Q: How does a nanobody grip a site where exposed aromatic and aliphatic side chains sit beside a polar, lysine-rich loop? The target is an HP0268 domain-containing protein.

Target sequence: MTLKLAKQTKTAKQKTITLEEMEKELAKNNGQKIFYFDHDNPHKDMKAVIEHFEDEGYSVYFKEVRFGLDENDYLYEVHIL

Starting nanobody: QVQLVESGGGLVQAGGSLRLSCAASGSFSDTYMVGWYRQAPGKQREVVATSISERSISYADSVKGRFTISRDNDKNTVDLQMNNLKPEDTADYYCRALLISDDGNLYDYWGQGTQVTVSS

This is the structural model for those sequences.
């Protein structure tokens, strides 16, 4: 599974992360990290990320971080610990 | 750390124009979002304009067609051109930048604000 990160790119290429890469990042950070994802990730994929890490024994906290009024003016925050 | 400093506020007659500028101590080149917000006395802070790099610029309905946000990555500034100003545009105006670092941390920076007063 590949997820779109909430990062700007100068080349218009969407930066992504896999679940395996997220697991490596958690290991580097003593089993906890906050990830920020672009709003343009399917809801089912966001749900699958949450379920994956909960099934592995993590606590997962999920919210939208809104910064404007348009329906797409937000990003996802996923705190895994 | 990035500091944001707004300038260009002041007193202006209705129908007039002002240009606000937001200077950054760091680089805007990798920001996720830059934007202008405002807060009138006794009201909550509201969005005025936001710019996401390759996506689109969004404006509050009350300022569409009158206000224009622009970035200058070489000067590290974000400007808000405000035309055809109305008394209801009177507020403190704040610059904001959201940055995601290379290690994935979110940094949410706000300026100190610049006051705009529009007289009838």

A: It has to cover the greasy surface while leaving polar groups with partners or water. The structures and binding effects here are a model's plausible guesses, not measurements. Numbering is sequential along each chain rather than by an antibody scheme. Mutated residues are the binder's, and the residues they touch are the target's.

Q: The starting design is the current lead. Phe28 in CDR1 has no lasting contact, Ser29 grazes Gln8 and Lys10, and Leu106 in CDR3 rests on Tyr36. Would switching to Phe28→Pro + Ser29→Asp + Leu106→Ile improve our hit?

A: No, a large setback is predicted. The variant cannot be placed reliably, so contacts offer no explanation.

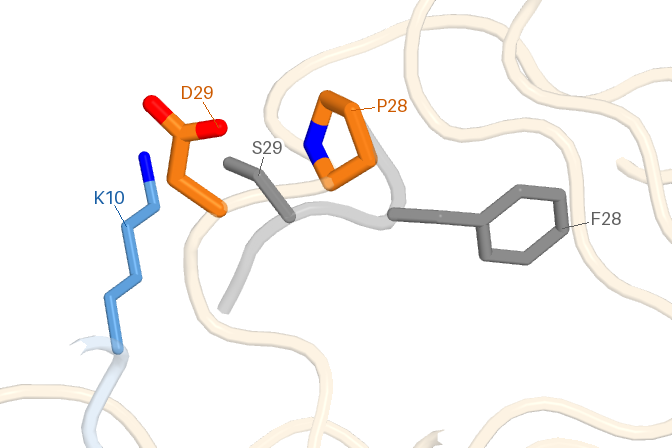
Ser29→Asp and Phe28→Pro overlaid on the earlier pose near target Lys10, with old side chains gray, new ones orange and target residues blue. The close-ups each come from a single predicted structure, whose polar contacts are dashed; the text goes by what most predictions agree on, which may be fewer bonds.

Q: In CDR3, Asp103's backbone hydrogen-bonds to Lys33 and Asn105 brushes Tyr36. Does Phe28→Asn + Asp103→Tyr + Asn105→His improve binding, or is it a liability?

A: It's a predicted liability. The binding geometry is again uncertain, leaving the cause open.

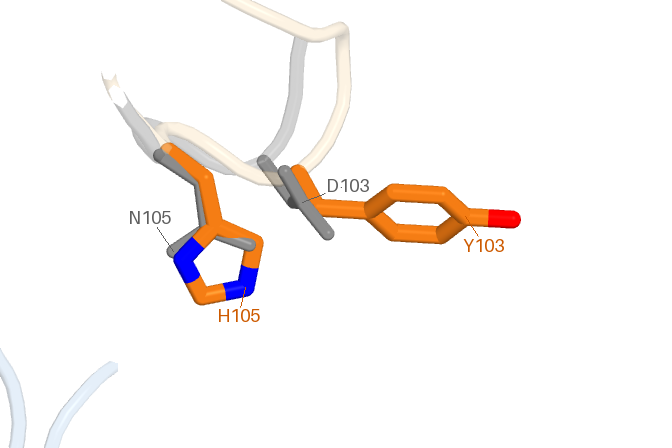
Asp103→Tyr and Asn105→His overlaid on the earlier pose, with no target residue near enough to draw.

Q: Ser53 in CDR2 lies against Gln8, and Leu106 against Tyr36. Will Ser53→Asn + Leu106→Phe let the binder engage more strongly?

A: No, less strongly, the model suggests. No dependable pose emerges, though either larger side chain might crowd the interface.

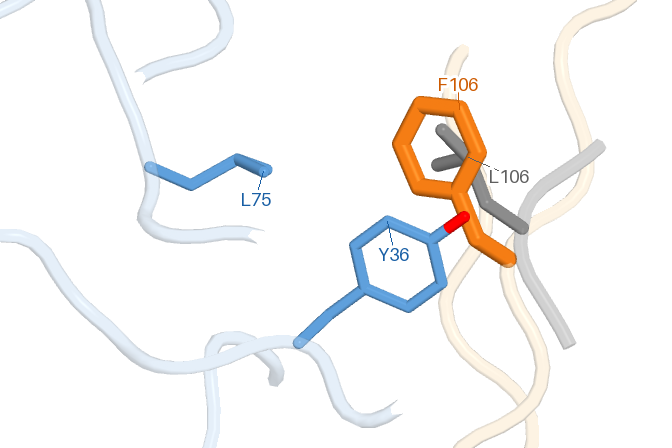
Leu106→Phe beside target Tyr36 and Leu75.

Q: In CDR2, Glu54 skims Ala12 and Arg55 forms a salt bridge with Asp38. What would you expect from Glu54→Ser + Arg55→Gly?

A: Probably no change in binding, so the current lead stays. Ser54 grazes Gln8, the bridge disappears, and binder Ile100 leaves Tyr36. The bridge may be worth little, as is common for ion pairs exposed to water.

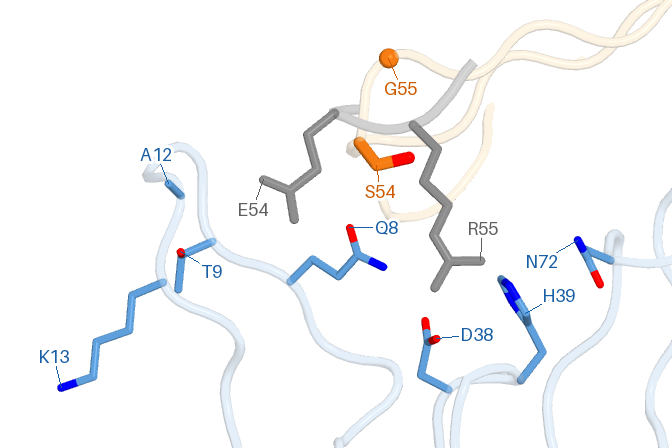
Arg55→Gly and Glu54→Ser near target Gln8, Ala12 and Asp38.

Q: Ser58 in CDR2 hydrogen-bonds to Asp70, while Ile100 in CDR3 contacts Ala6, Lys7 and Tyr36. Should Glu54→His + Ser58→Trp + Ile100→Asp go into affinity maturation?

A: No; it is predicted to undermine binding badly. With no trustworthy pose, burying a charge at position 100 and adding bulk at 58 are only suspects.

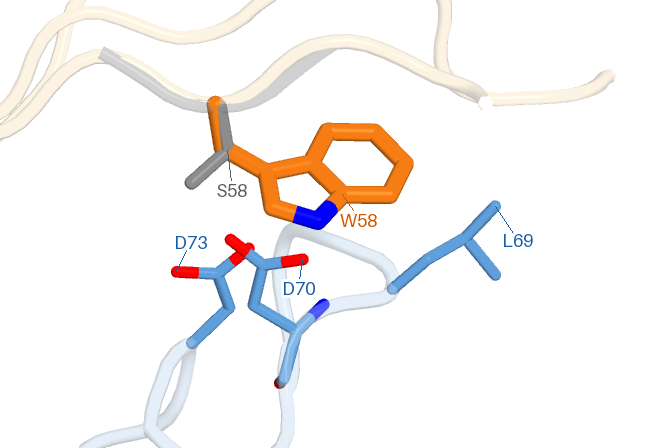
Ser58→Trp overlaid on the earlier pose near target Leu69, Asp70 and Asp73.

Q: Tyr32 in CDR1 covers Ala6, Phe67 and Leu75, and Gly104 in CDR3 just reaches Ile34 and Tyr36. Would Tyr32→Leu + Gly104→Asn give us a better hit?

A: Yes, a large predicted improvement, and this becomes the current lead. The pose shifts. Leu32 keeps Phe67 and makes a backbone-to-backbone hydrogen bond with Gln8, while Asn104 lies against Tyr36 and hydrogen-bonds to its backbone. CDR2 gains contacts with Lys10 and Asp73, although binder Asp102 loses its salt bridge to Lys7. The smaller leucine may let the nanobody reseat while the amide anchors CDR3, but their shares cannot be separated.

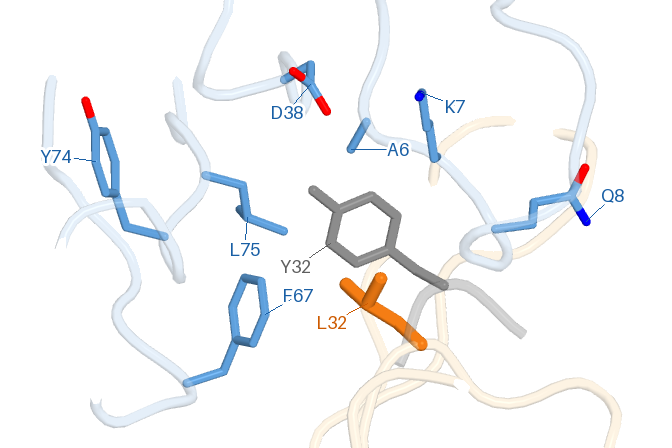
Tyr32→Leu among target Ala6, Gln8, Phe67 and Leu75.

Q: Ser58 now touches Leu69 and hydrogen-bonds to Asp70, and neighboring Tyr59 grazes Leu69. Is Ser58→Thr + Tyr59→Trp a help or a liability?

A: A liability, by prediction. Both new residues only brush Leu69, and the Asp70 bond is gone. The extra bulk apparently buys no packing.

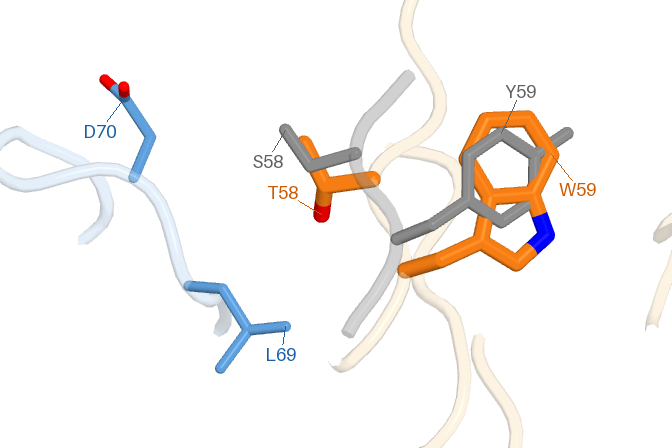
Ser58→Thr and Tyr59→Trp near target Leu69 and Asp70.

Q: Met33 in CDR1 rests on Phe67, and Leu106 now spans Tyr36 and Leu75. Will Met33→Ile + Leu106→Trp strengthen engagement?

A: No, it is expected to be far weaker. The model finds no reliable placement; a branched isoleucine or a broad indole may fit this hydrophobic patch poorly.

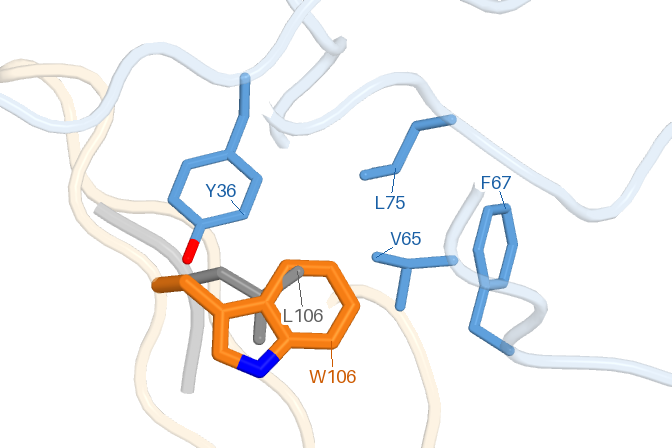
Leu106→Trp among target Tyr36, Val65, Phe67 and Leu75.

Q: Glu54 now has no persistent partner, and Ser101 in CDR3 skims Gln8. What should Glu54→Asp + Ser101→Asp do to binding?

A: Probably strengthen it, and both mutations join the current lead. Asp54 only grazes Lys10 and Thr11, Asp101 still skims Gln8, and binder Ile100 slips off Lys7. These contacts don't explain the gain, though added negative charge may suit the lysine-rich loop.

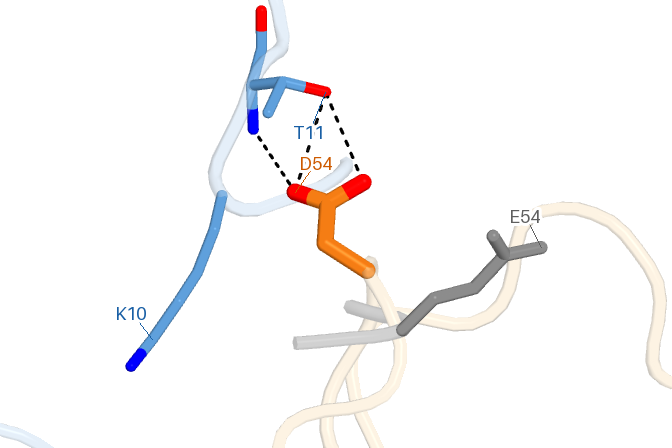
Glu54→Asp near target Lys10 and Thr11.

Q: Leu32 sits on Thr9 and Phe67, Asp54 near Lys10, and Leu106 on Tyr36 and Leu75. Should Leu32→Tyr + Asp54→Asn + Leu106→Met go into maturation?

A: No; modelled binding falls sharply. Tyr32 regains its old partners and hydrogen-bonds to Asp38, but the pose shifts and Met106 misses Leu75. Binder Ser53 and Arg96 lose hydrogen bonds to the backbones of Lys10 and Arg66. Tyrosine may favor a poorer seating despite touching more, although it is not tested alone.

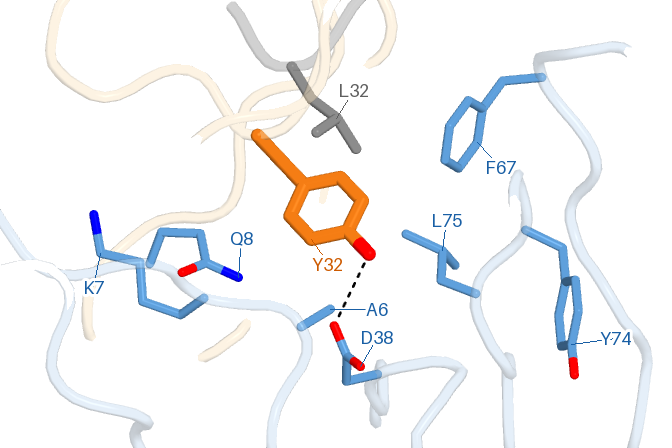
Leu32→Tyr among target Ala6, Gln8, Asp38, Phe67 and Leu75.

Q: Ile52 in CDR2 meets Phe67 and Asp73, Asp54 grazes Lys10, and Asp103 is now unpartnered. Would Ile52→Phe + Asp54→Ser + Asp103→Leu improve on the current lead?

A: No, the prediction is a major setback. Phe52 keeps the same partners, Ser54 and Leu103 make only glancing contact, and the binder loses the Arg96 bond and Leu106's contact with Leu75. Removing acidic groups near target lysines may also cost something.

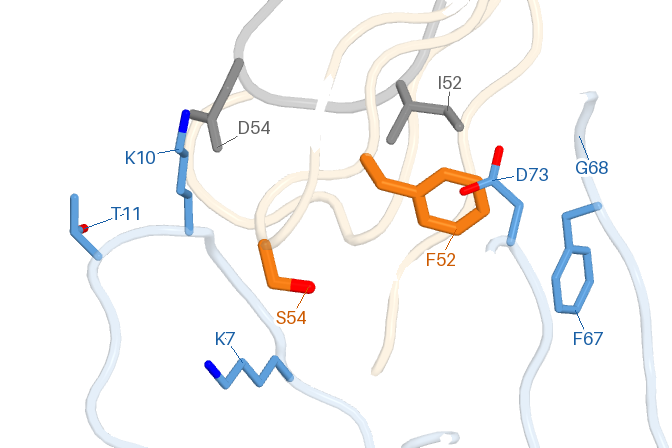
Ile52→Phe and Asp54→Ser near target Lys10, Phe67 and Asp73.

Q: Ser53 touches Thr9 and bonds to Lys10's backbone, Ser58 rests on Leu69, and Leu98 in CDR3 on Phe67. Does Ser53→Thr + Ser58→Val + Leu98→Tyr help or hurt?

A: It is predicted to hurt a great deal. Val58 keeps Leu69 and Tyr98 additionally reaches Val65, but Thr53 lacks the hydrogen bond. Binder Arg96 and Leu106 again lose Arg66 and Leu75, perhaps because larger side chains push the surfaces apart.

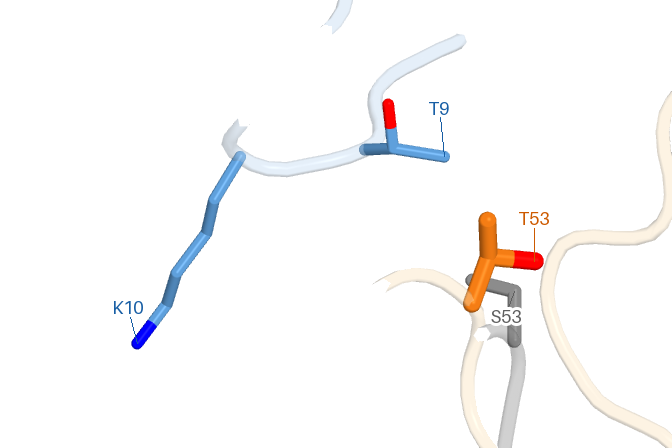
Ser53→Thr beside target Thr9 and Lys10.

Q: Thr31 in CDR1 brushes Gln8 and Thr9, and Asn104 holds Tyr36. Will Thr31→Leu + Asn104→Leu make the binder engage more strongly?

A: No, much less strongly in the model. Leu31 skims Gln8, and Leu104 only grazes Leu5, Ile34 and Tyr36. Leucine's side chain cannot hydrogen-bond to the strand backbone, a plausible cause, and the binder's Ser53 and Arg96 bonds vanish too.

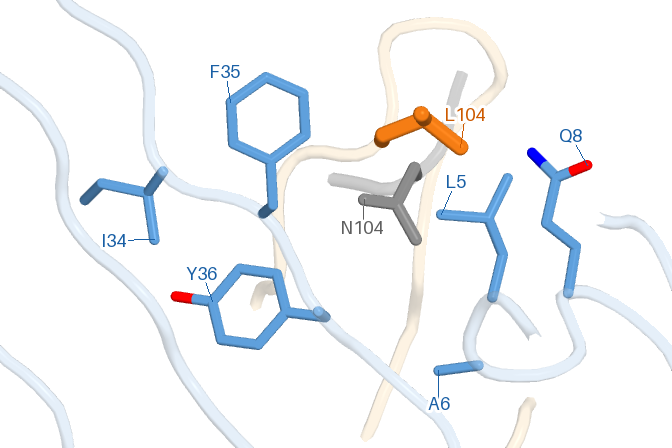
Asn104→Leu near target Leu5, Ile34 and Tyr36.

Q: Ser56 in CDR2 grazes Lys10. In CDR3, Leu99 has no regular contact, and Asp102 bonds to Gln8 and, through its backbone, Lys15. What do you expect of Ser56→Asp + Leu99→Lys + Asp102→Glu?

A: Probably stronger binding, so all three enter the current lead. Asp56 lies against Lys10 and forms a salt bridge with it, Lys99 stays unpartnered, and Glu102 keeps only the Lys15 bond. Binder Ile100 regains Lys7 but loses a backbone bond to Gln8. The new charge pair is the likeliest contributor, though it is not isolated.

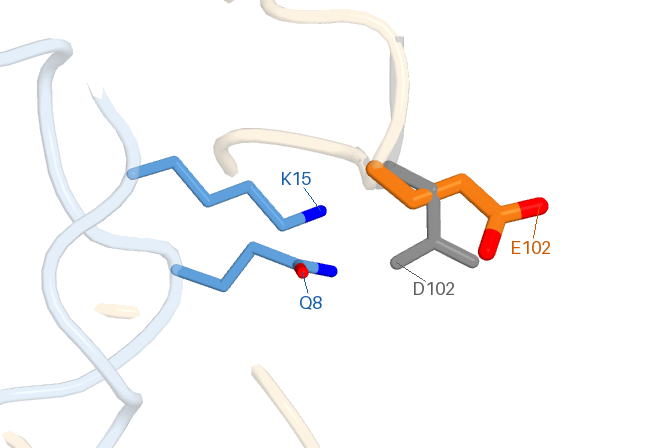
Asp102→Glu near target Gln8 and Lys15.

Q: Ile100 covers Ala6 and Lys7, and Leu106 covers Tyr36 and Leu75. Does Ile100→Thr + Leu106→Ala belong in the maturation round?

A: No; it seems to undermine predicted binding. Thr100 trades packing for a hydrogen bond to Lys7's backbone, Ala106 falls short of Leu75, and binder Glu102 releases Lys15. The new bond probably cannot repay the lost hydrophobic contact.

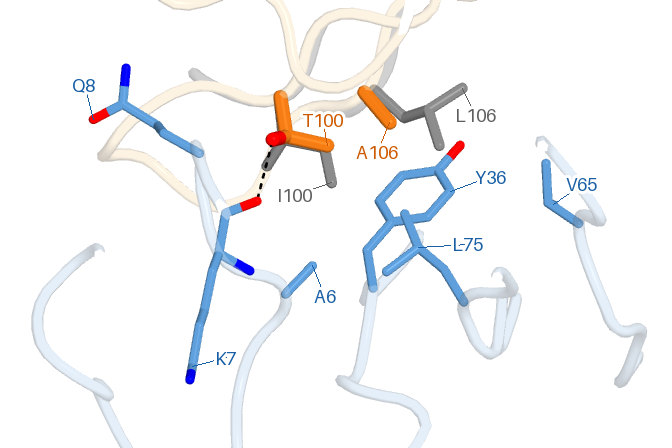
Ile100→Thr and Leu106→Ala near target Ala6, Lys7, Tyr36 and Leu75.

Q: Arg96 in CDR3 hydrogen-bonds to Arg66's backbone, and Leu106 reaches Tyr36 and Leu75. Would Arg96→Tyr + Leu106→Ile improve our hit?

A: No, a large computed setback. Tyr96 finds no stable partner, Ile106 keeps only Tyr36, and binder Ile100 leaves Ala6 and Lys7. Arginine's reach and leucine's shape may both help seat CDR3.

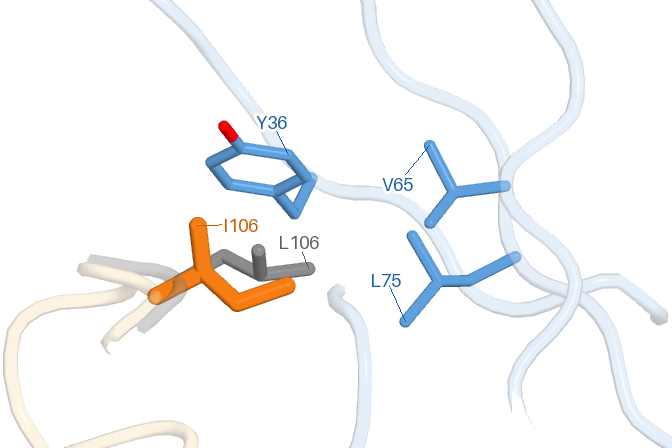
Leu106→Ile near target Tyr36, Val65 and Leu75.

Q: Asp30 in CDR1 and Asp101 both skim Gln8, while Thr50 in CDR2 grazes Phe67 and Gly68. Is Asp30→Glu + Thr50→Phe + Asp101→Gln a gain or a liability?

A: A serious predicted liability. Glu30 bonds to Gln8, Gln101 stays peripheral, and Phe50 spreads over Phe67, Gly68 and Leu69. Yet binder Ile52, Arg96 and Glu102 lose Asp73, Arg66 and Lys15 respectively, so the ring may act as a wedge.

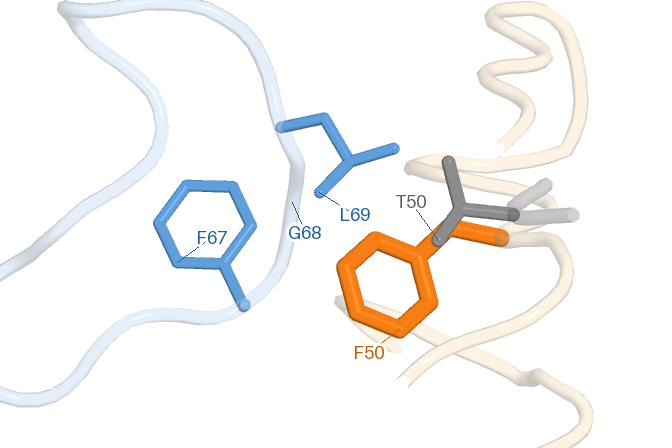
Thr50→Phe against target Phe67, Gly68 and Leu69.

Q: Ile52 now contacts Lys10, Phe67 and Asp73, and Ser58 contacts Leu69. Will Ile52→Leu + Ser58→Asn tighten engagement?

A: No, it is expected to bind about as strongly, and the current lead stays. Leu52 drops Asp73 but keeps Lys10 and Phe67, Asn58 keeps Leu69, and binder Ser53 stops packing against Lys10. The main hydrophobic contacts survive, which may be enough.

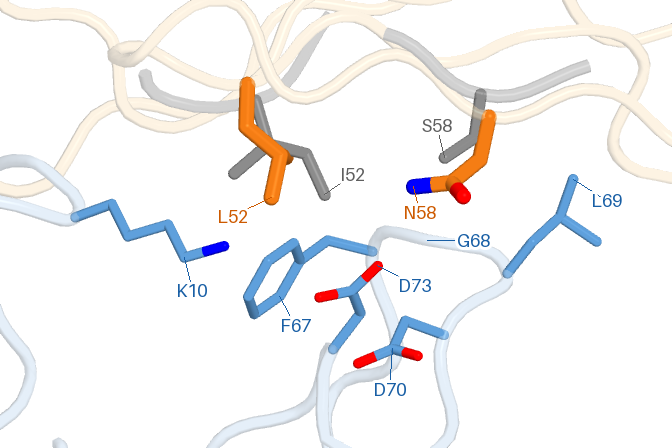
Ile52→Leu and Ser58→Asn near target Lys10, Phe67, Leu69 and Asp73.

Q: Phe28 still has no lasting contact, and Ile52 has the same partners. What would Phe28→Ile + Ile52→Leu do to binding?

A: Probably nothing, so neither is kept. Ile28 stays clear of the target and Leu52 behaves as before, suggesting that either aliphatic isomer serves at position 52.

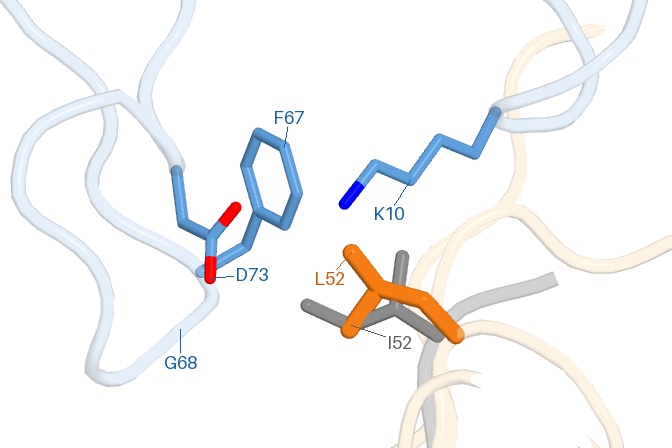
Ile52→Leu near target Lys10, Phe67 and Asp73.

Q: Which design comes out best overall?

A: The one carrying Tyr32→Leu + Glu54→Asp + Ser56→Asp + Leu99→Lys + Ser101→Asp + Asp102→Glu + Gly104→Asn. It has a confidently modelled interface and is predicted to bind far better than the start.

Final sequence: QVQLVESGGGLVQAGGSLRLSCAASGSFSDTLMVGWYRQAPGKQREVVATSISDRDISYADSVKGRFTISRDNDKNTVDLQMNNLKPEDTADYYCRALKIDEDNNLYDYWGQGTQVTVSS

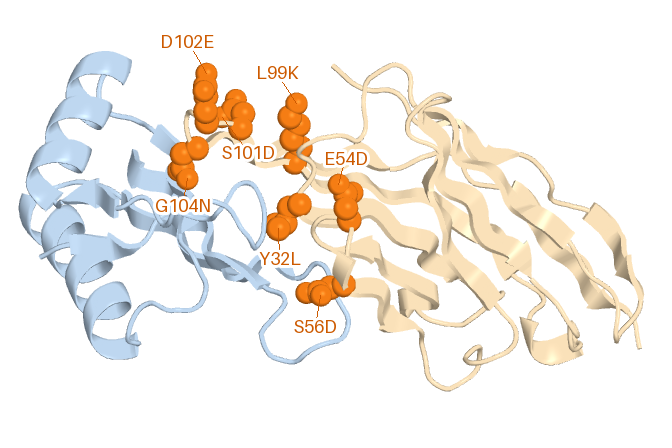
The whole final complex, with the target pale blue, the binder pale orange and side chains that differ from the start as orange spheres.

Q: What does this target want from a binder?

A: The predictions favor non-aromatic hydrophobic residues around target Phe67: binder Leu32, Met33, Leu98, and isoleucine or leucine at 52. Binder Ile100 covers Ala6 and Lys7, while Leu106 spans Tyr36 and Leu75, and every variant replacing it fares worse. Binder Ser53, Arg96 and Asn104 supply hydrogen bonds to the target's backbone at Lys10, Arg66 and Tyr36. Acidic binder residues seem to suit the lysine-rich loop, notably Asp56 opposite Lys10.

The predictions disfavor new aromatic bulk in the interface, trimming the hydrophobic anchors, and local contacts gained at the expense of those backbone bonds. Because the mutations come in groups, each single-position preference remains an inference.